# Designing a minibinder against a ParB-like nuclease domain

The target is a ParB-like nuclease domain-containing protein, and the sequence used here may represent just one of its domains. The binding site spans helices and loops, presenting hydrophobic side chains alongside several charged ones.

Target sequence: MAERKINTEIWLKNPRHSNYPAAADYLDLLLPRSRVQKIVAELKKEKTVLKKAKDILRASQLPLLPPENIHVKENIAKVKSGKKLSPVLLVRSERLIIADGYHRVCSIYYLSEDFDIPCRITDNR

Starting minibinder, 66 residues: GDDEDDEDDAAYARSPAGRLKHLRFLTRYIRREARGRPVSAESVRENYKYFLDDDDVAEVMRMLNQ

Predicted complex (target, then binder):
Amino acid sequence: MAERKINTEIWLKNPRHSNYPAAADYLDLLLPRSRVQKIVAELKKEKTVLKKAKDILRASQLPLLPPENIHVKENIAKVKSGKKLSPVLLVRSERLIIADGYHRVCSIYYLSEDFDIPCRITDNR
Amino acid sequence: GDDEDDEDDAAYARSPAGRLKHLRFLTRYIRREARGRPVSAESVRENYKYFLDDDDVAEVMRMLNQ
Repeated sequence: MAERKINTEIWLKNPRHSNYPAAADYLDLLLPRSRVQKIVAELKKEKTVLKKAKDILRASQLPLLPPENIHVKENIAKVKSGKKLSPVLLVRSERLIIADGYHRVCSIYYLSEDFDIPCRITDNR
Repeated sequence: GDDEDDEDDAAYARSPAGRLKHLRFLTRYIRREARGRPVSAESVRENYKYFLDDDDVAEVMRMLNQ
């Protein structure tokens, strides 16, 4: 059995530095500033792991955005052009929070719902 | 910014080099997912319709049959 590895034709191995401020901006809507700062610091330390597109959406209880959504379309175009997507940033809470990368998850879902998405994940603590 | 990146991505995807890279990637991915089972043009067209147009499907099928 072949071990599952990051598909480096589609994905960067590590999140772009700019994804962490983006995640912080989103988390700031949900959590106090001090907790957001701790969570983002922990995400930077986490190893990148693989989670299936369908599992991320189901655990987050977020809808699959349509392929006509402008950001979903943009991400599909990036994949088609050979540009790589940044791994997704996740936070465990009562429901999984997609702190950064929701549109990327939706876009790759249209390639395969079982596609392994590189992500970093930490707890809401 | 973002609009220029989207236009550049679309232009490269339409170029011969971008198209070939994309099709090679998808052919490898489809072959691995099939696990030795036969793959029909209809299934490729349906399962990958947001990533492949009809000409792309024909080329992928050609590559799969090599």

All structures and effects on binding described here come from computation, with no experimental measurement behind them. Each variant carries one binder mutation and is compared with the parent sequence, the best design up to that point. The parent changes only when a variant outperforms it.

## The binder's helices and the loop after helix 2

What happens when Phe25Leu puts an aliphatic side chain in helix 1?

Result: Predicted affinity decreases. In the parent, Phe25 lies against target Glu9, Ile10 and Leu111. Leucine is still hydrophobic but may be too small to cover that surface. The variant cannot be placed with confidence, so its own contacts are unknown.

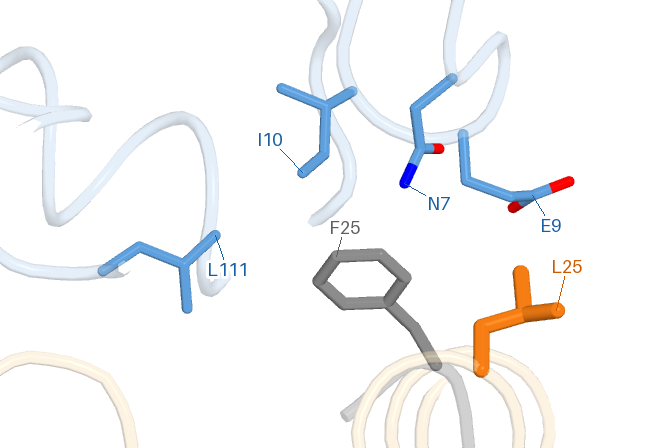
Phe25Leu near target Asn7, Glu9, Ile10 and Leu111, with the old side chain gray, the new one orange and target residues blue. Here and below, any dashes link polar atoms that lie close in one sampled model; the text counts only contacts that most of the models share.

How does Tyr48Ile, in helix 2, fare?

Result: This variant is expected to be a much weaker binder. Tyr48 rests on target Leu111, and with isoleucine no reliable binding arrangement emerges. A shorter, β-branched side chain may not reach where the ring does.

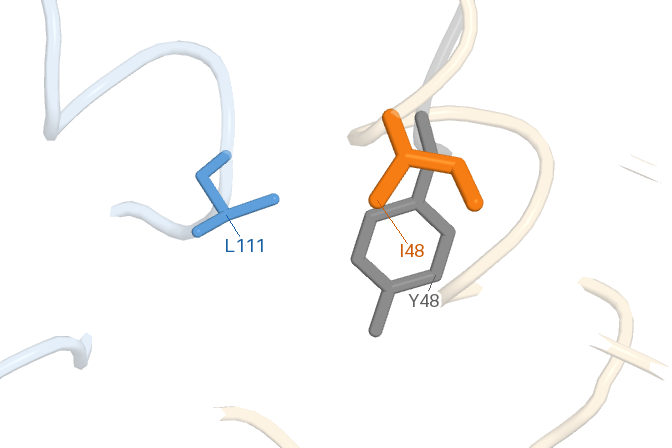
Tyr48Ile beside target Leu111.

What does a positive charge do in helix 1, as Phe25Lys?

Result: The variant underperforms in silico. Lysine could in principle pair with target Glu9, but it is a poor partner for target Ile10 and Leu111, which the phenyl ring covers. The modelled complex is too uncertain to show any such pairing.

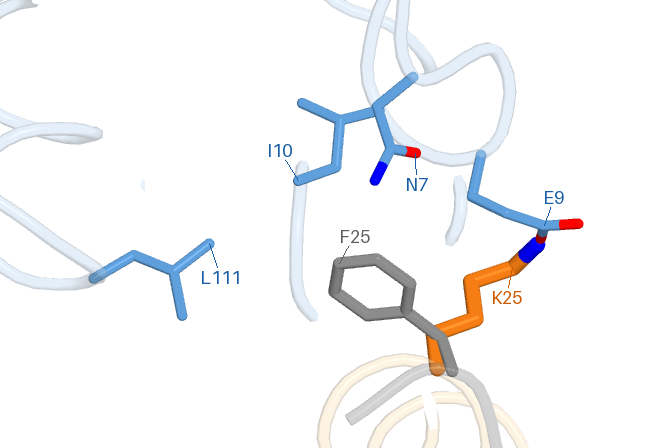
Phe25Lys laid onto the parent's pose, near target Asn7, Glu9, Ile10 and Leu111.

What follows from Phe51Met, in the loop after helix 2?

Result: Predicted affinity decreases sharply. Phe51 nestles among target Ile76, Val79, Tyr110 and Leu111. Methionine gives no dependable pose, suggesting that a flexible hydrophobic chain cannot replace a broad, rigid ring here.

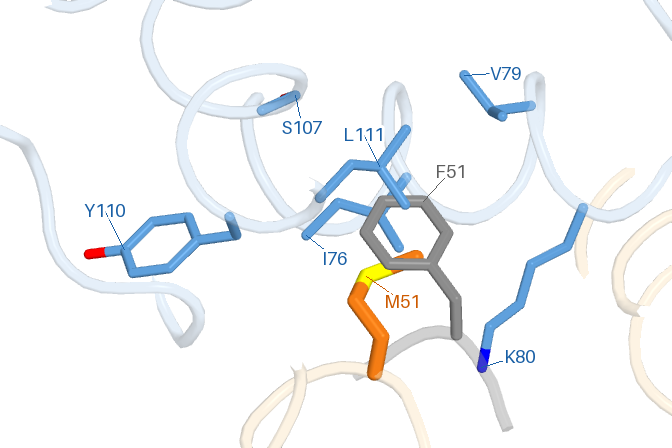
Phe51Met among target Ile76, Val79, Tyr110 and Leu111.

How does the neighboring position respond to Tyr50Glu?

Result: A much weaker binder is expected. Tyr50 lies against target Pro67 and Tyr110, both natural partners for an aromatic ring. Glutamate probably brings too little nonpolar surface and a charge that is costly to bury, though its placement is unresolved.

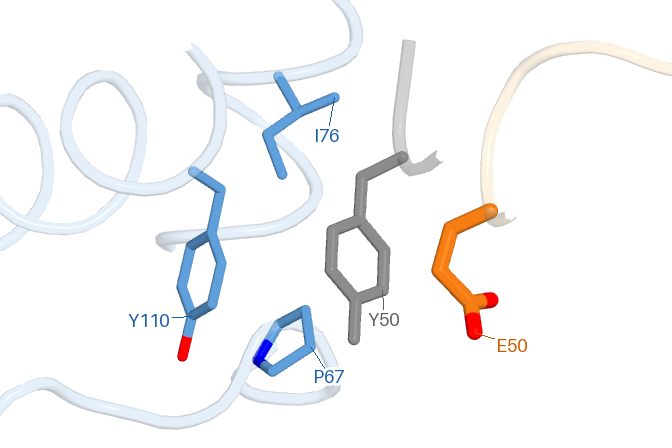
Tyr50Glu laid onto the parent's pose, near target Pro67, Ile76 and Tyr110.

What is the effect of Phe51Ser, a small polar substitution in the same loop?

Result: The variant underperforms badly in silico. Its binding mode is uncertain, but serine would leave the target's hydrophobic patch around Ile76 and Val79 largely uncovered. As with methionine, the missing ring is the likely cause.

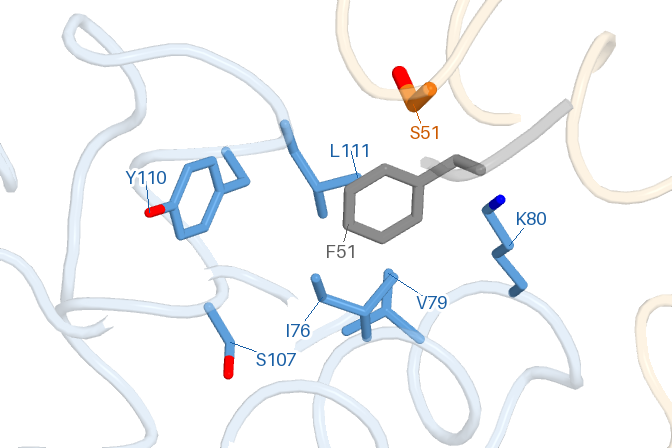
Phe51Ser among target Ile76, Val79, Tyr110 and Leu111.

What comes of reversing a charge in helix 1 with Lys21Glu?

Result: Predicted affinity decreases. Lys21 only grazes target Gly82, and the variant has no trustworthy pose, so contacts explain little. Repulsion from nearby target Glu9 is one possibility.

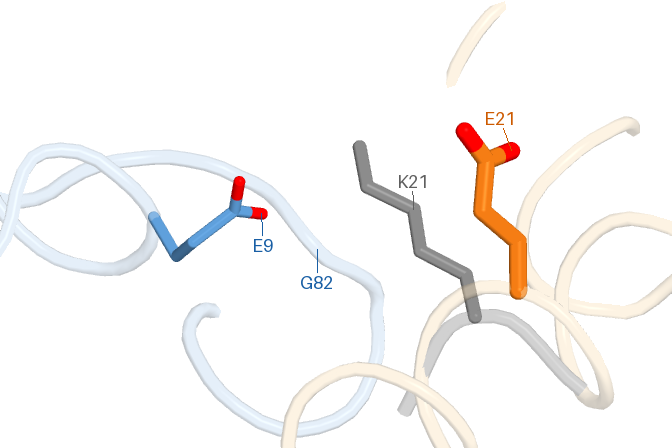
Lys21Glu near target Glu9 and Gly82.

How does Tyr50Met compare with the parent?

Result: It is expected to be a weaker binder, though the loss is smaller than with glutamate. Again the complex cannot be modelled reliably. Together, the two variants suggest that target Pro67 and Tyr110 favor a ring, with a nonpolar chain the less damaging substitute.

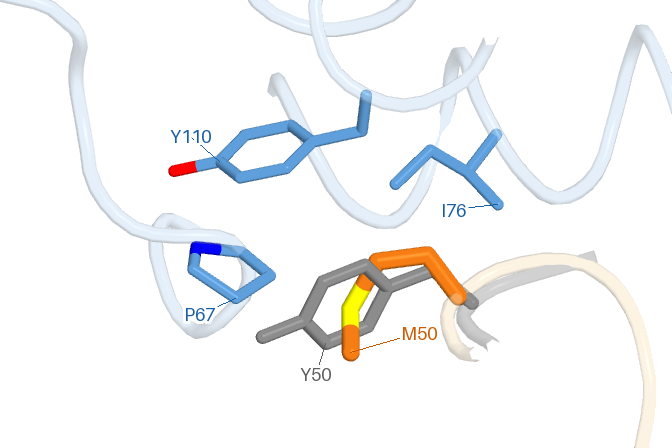
Tyr50Met near target Pro67, Ile76 and Tyr110.

## The N-terminal loop and position 22

What does Asp6Ser do in the binder's N-terminal loop?

Result: Predicted affinity is essentially unchanged. Asp6 touches target Glu74, placing two negative charges together, whereas serine makes no lasting contact. Relief of repulsion may offset the lost contact, or neither may matter much. The parent keeps Asp6.

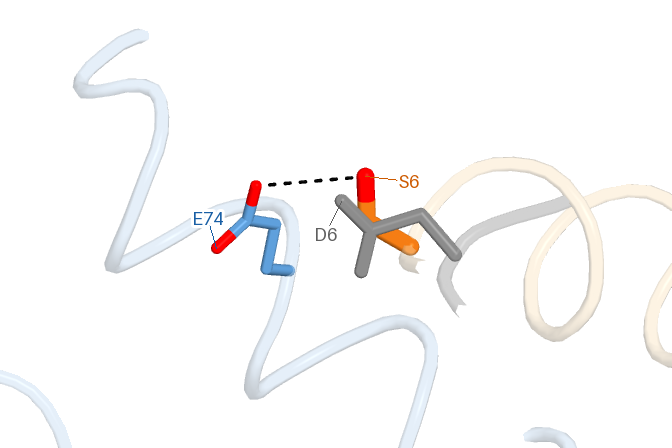
Asp6Ser beside target Glu74.

What happens when His22Tyr exchanges one ring for another in helix 1?

Result: Predicted affinity increases greatly, and this variant becomes the parent sequence. His22 rests on target Lys80, whereas Tyr22 meets target Glu9 and the binder shifts. Binder Arg14 gains a salt bridge to that glutamate and hydrogen bonds to the backbone of target Val79 and Lys80.

Meanwhile, binder Arg28 loses its salt bridge to target Glu9, and binder Asp9 and Ala13 lose contact with target Lys78 and Lys80, respectively. The benefit may come from this overall resettling more than from the new ring itself.

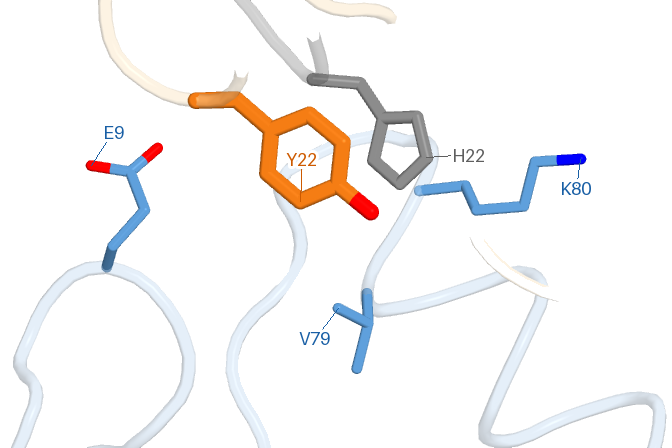
His22Tyr near target Glu9, Val79 and Lys80.

How does Ala13His, in the N-terminal loop, affect the design?

Result: The variant outperforms its parent in silico and is carried forward, with Tyr22 retained. Both alanine and histidine merely brush target Ser81, so the effect appears indirect. Binder Tyr12 gains contact with target Ala77, and binder Phe25 with target Leu111.

Binder Arg14 gives up its links to target Glu9, Val79 and Gly82 and comes near the like charge of target Lys80. Better hydrophobic packing may outweigh those costs.

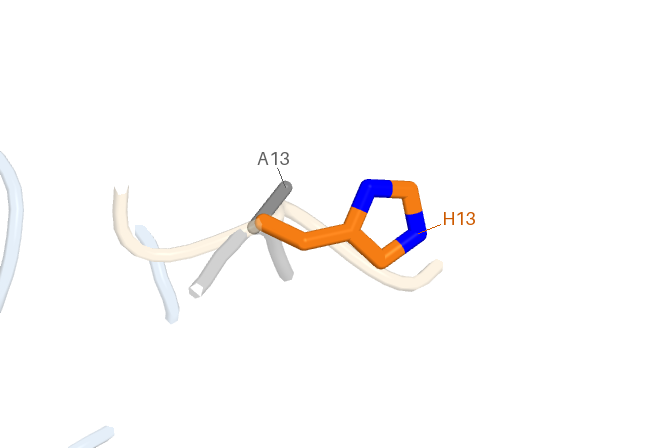
Ala13His with the old binder laid onto the new pose, and no target residue close enough to draw.

## Aromatic side chains along the interface

What is the effect of removing a hydroxyl from helix 2 with Tyr48Phe?

Result: Predicted affinity decreases. Either ring sits on target Leu111, and binder Phe51 even gains contact with target Val79, so the contacts do not account for the loss. Taken with the isoleucine variant, this suggests that both the ring and its hydroxyl contribute.

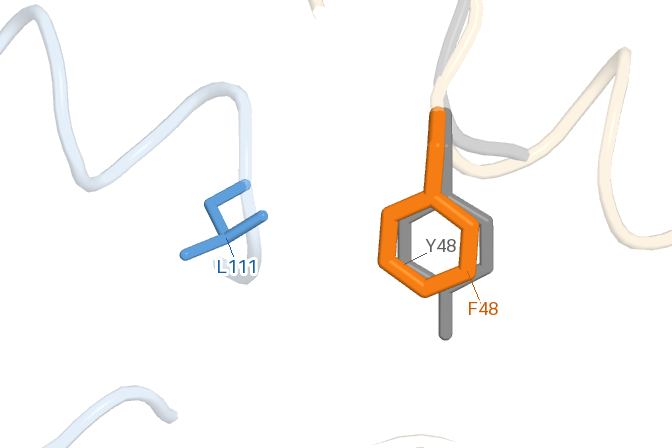
Tyr48Phe beside target Leu111.

And what of adding a hydroxyl in helix 1 with Phe25Tyr?

Result: The variant is expected to be a far weaker binder. In this parent, Phe25 touches target Asn7, Glu9, Ile10, Leu111 and Phe115. Tyrosine keeps only the first and last, and the binder moves. Binder Arg14 regains its salt bridge to target Glu9 without rescuing the design. Since leucine and lysine also underperform here, the site seems to favor a ring of phenylalanine's size with no polar tip.

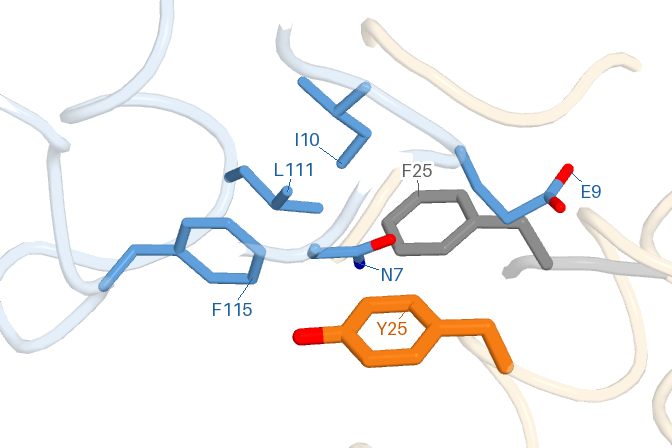
Phe25Tyr among target Asn7, Glu9, Ile10, Leu111 and Phe115.

How does the N-terminal loop respond to Tyr12Gln?

Result: Predicted affinity decreases steeply. Tyr12 spreads across target Glu74, Ala77, Lys78 and Lys83, where a ring can lie against the nonpolar stems of charged side chains. Glutamine holds no steady contact. The pose shifts, separating binder Phe25 from target Leu111 and binder Arg28 from target Glu9, so Tyr12 probably helps position the whole binder.

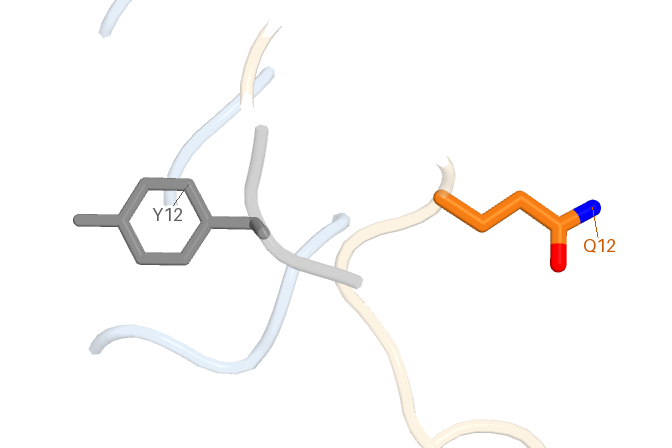
Tyr12Gln with the old binder laid onto the new pose, and no target residue near enough to show.

## Polar contacts in the N-terminal loop and helix 1

What does shortening an acidic side chain near the N-terminus, Glu4Asp, do?

Result: The variant performs about like its parent in silico and is not adopted. Glu4 forms a hydrogen bond with target His71, which aspartate scarcely reaches. That bond apparently contributes little.

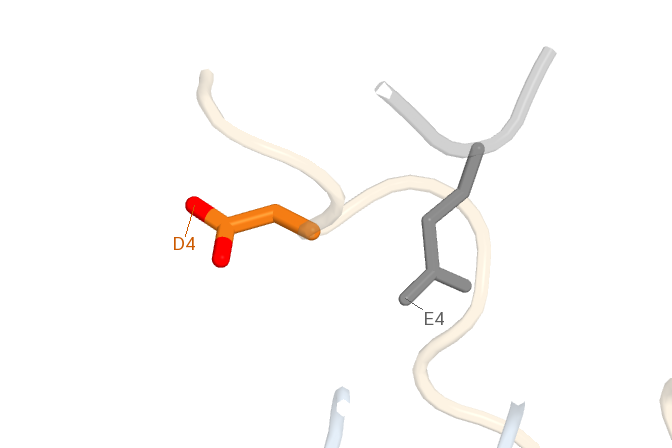
Glu4Asp with the old binder laid onto the new pose, and no target residue within drawing range.

What follows from the charge reversal Arg14Glu in the same loop?

Result: A much weaker binder is expected. Arg14 lies along target Lys80 and Ser81 and donates a hydrogen bond to the Lys80 backbone. Glutamate might look better suited to a lysine neighbor, but it cannot donate that bond and hardly touches either residue. Binder Asp6 also loses a salt bridge to target Arg16. Arginine's reach and hydrogen bonding seem to matter more than the nearby like charge.

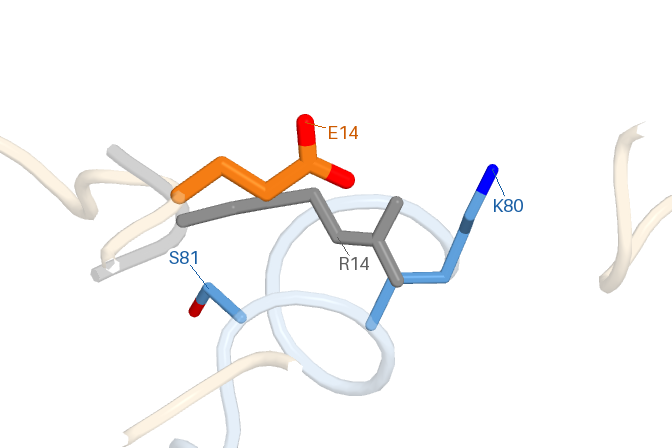
Arg14Glu beside target Lys80 and Ser81.

How does Tyr29Arg, in helix 1, fare?

Result: It underperforms by a wide margin in silico. Both side chains form a hydrogen bond with target Ser112 and touch target Phe115. However, the binder shifts, with its Tyr12 leaving target Ala77 and its Tyr22 leaving target Lys80. Arginine may keep the local contacts only at the expense of the wider fit.

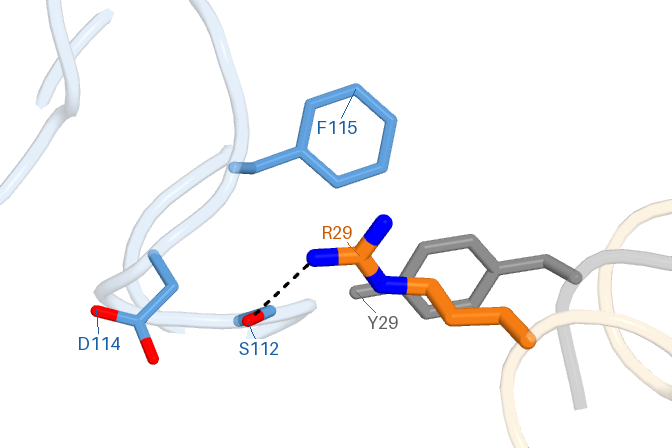
Tyr29Arg near target Ser112, Asp114 and Phe115.

What happens when Glu4Tyr places a ring near the N-terminus?

Result: Predicted affinity decreases. Tyrosine loses the hydrogen bond to target His71 and finds no stable partner. Aspartate loses that bond without penalty, so the missing negative charge or added bulk is the likelier cause.

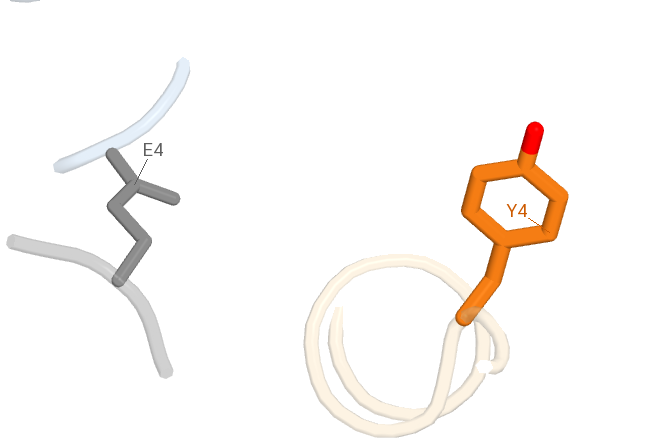
Glu4Tyr with the old binder laid onto the new pose, and no target residue close enough to appear.

What is the effect of a much smaller side chain in helix 1, Tyr22Ser?

Result: This variant is expected to be a stronger binder and becomes the parent sequence. Tyr22 rests on target Val79 and Lys80. Serine keeps the Lys80 contact and forms a hydrogen bond with the Val79 backbone.

Binder Gly18 also gains a backbone-to-backbone hydrogen bond with target Gly82, binder Lys21 settles against that glycine, and binder Phe51 contacts target Val79. The smaller residue probably lets helix 1 approach more closely. Tyrosine's earlier advantage over histidine therefore need not reflect a requirement for bulk.

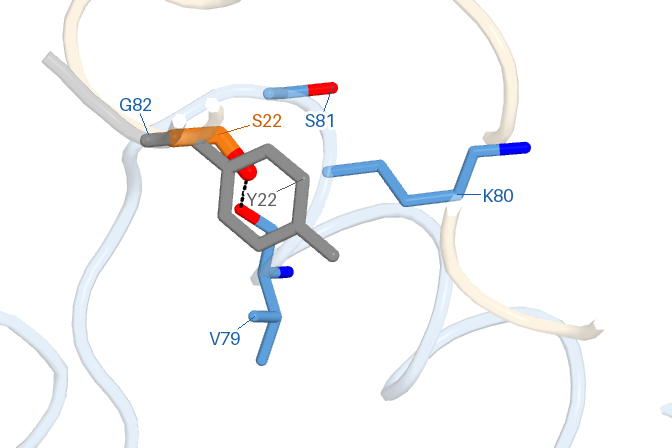
Tyr22Ser near target Val79, Lys80, Ser81 and Gly82.

## What this target wants from a binder

The best design overall differs from the start by Ala13His and His22Ser, the latter reached through tyrosine. It far outperforms the starting sequence in silico, and its interface is modelled with confidence.

Final sequence: GDDEDDEDDAAYHRSPAGRLKSLRFLTRYIRREARGRPVSAESVRENYKYFLDDDDVAEVMRMLNQ

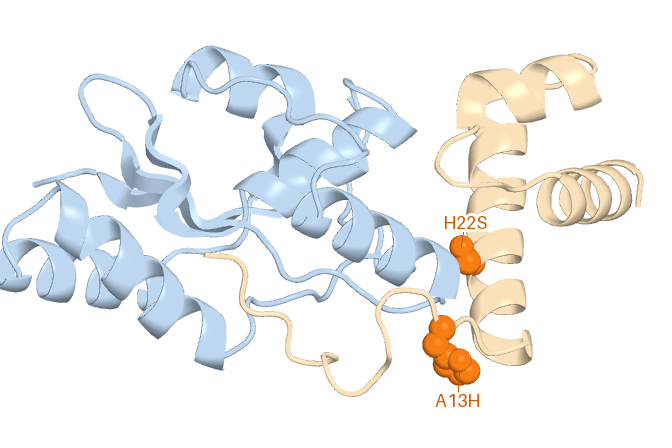
The final complex, with the target pale blue, the binder pale orange and side chains that differ from the start as orange spheres.

The predictions favor aromatic residues over the target's hydrophobic surface. Binder Phe25 covers target Ile10, Leu111 and Phe115, while binder Phe51 fits among target Ile76, Val79, Tyr110 and Leu111. Tyrosines are preferred at binder position 48 against target Leu111, position 50 against Pro67 and Tyr110, position 29 against Ser112 and Phe115, and position 12 against Ala77.

Along target residues 79 to 82, the predictions favor a close approach with hydrogen bonds to the backbone, supplied by binder Arg14, Gly18 and the small, polar Ser22. Histidine at binder position 13 appears to help indirectly, while positions 4 and 6 tolerate aspartate and serine, respectively.

They argue against replacing the six aromatic anchors with aliphatic, polar or charged side chains, and even against swapping phenylalanine and tyrosine at binder positions 25 and 48. Glutamate at positions 14 and 21 and tyrosine at position 4 are also best avoided.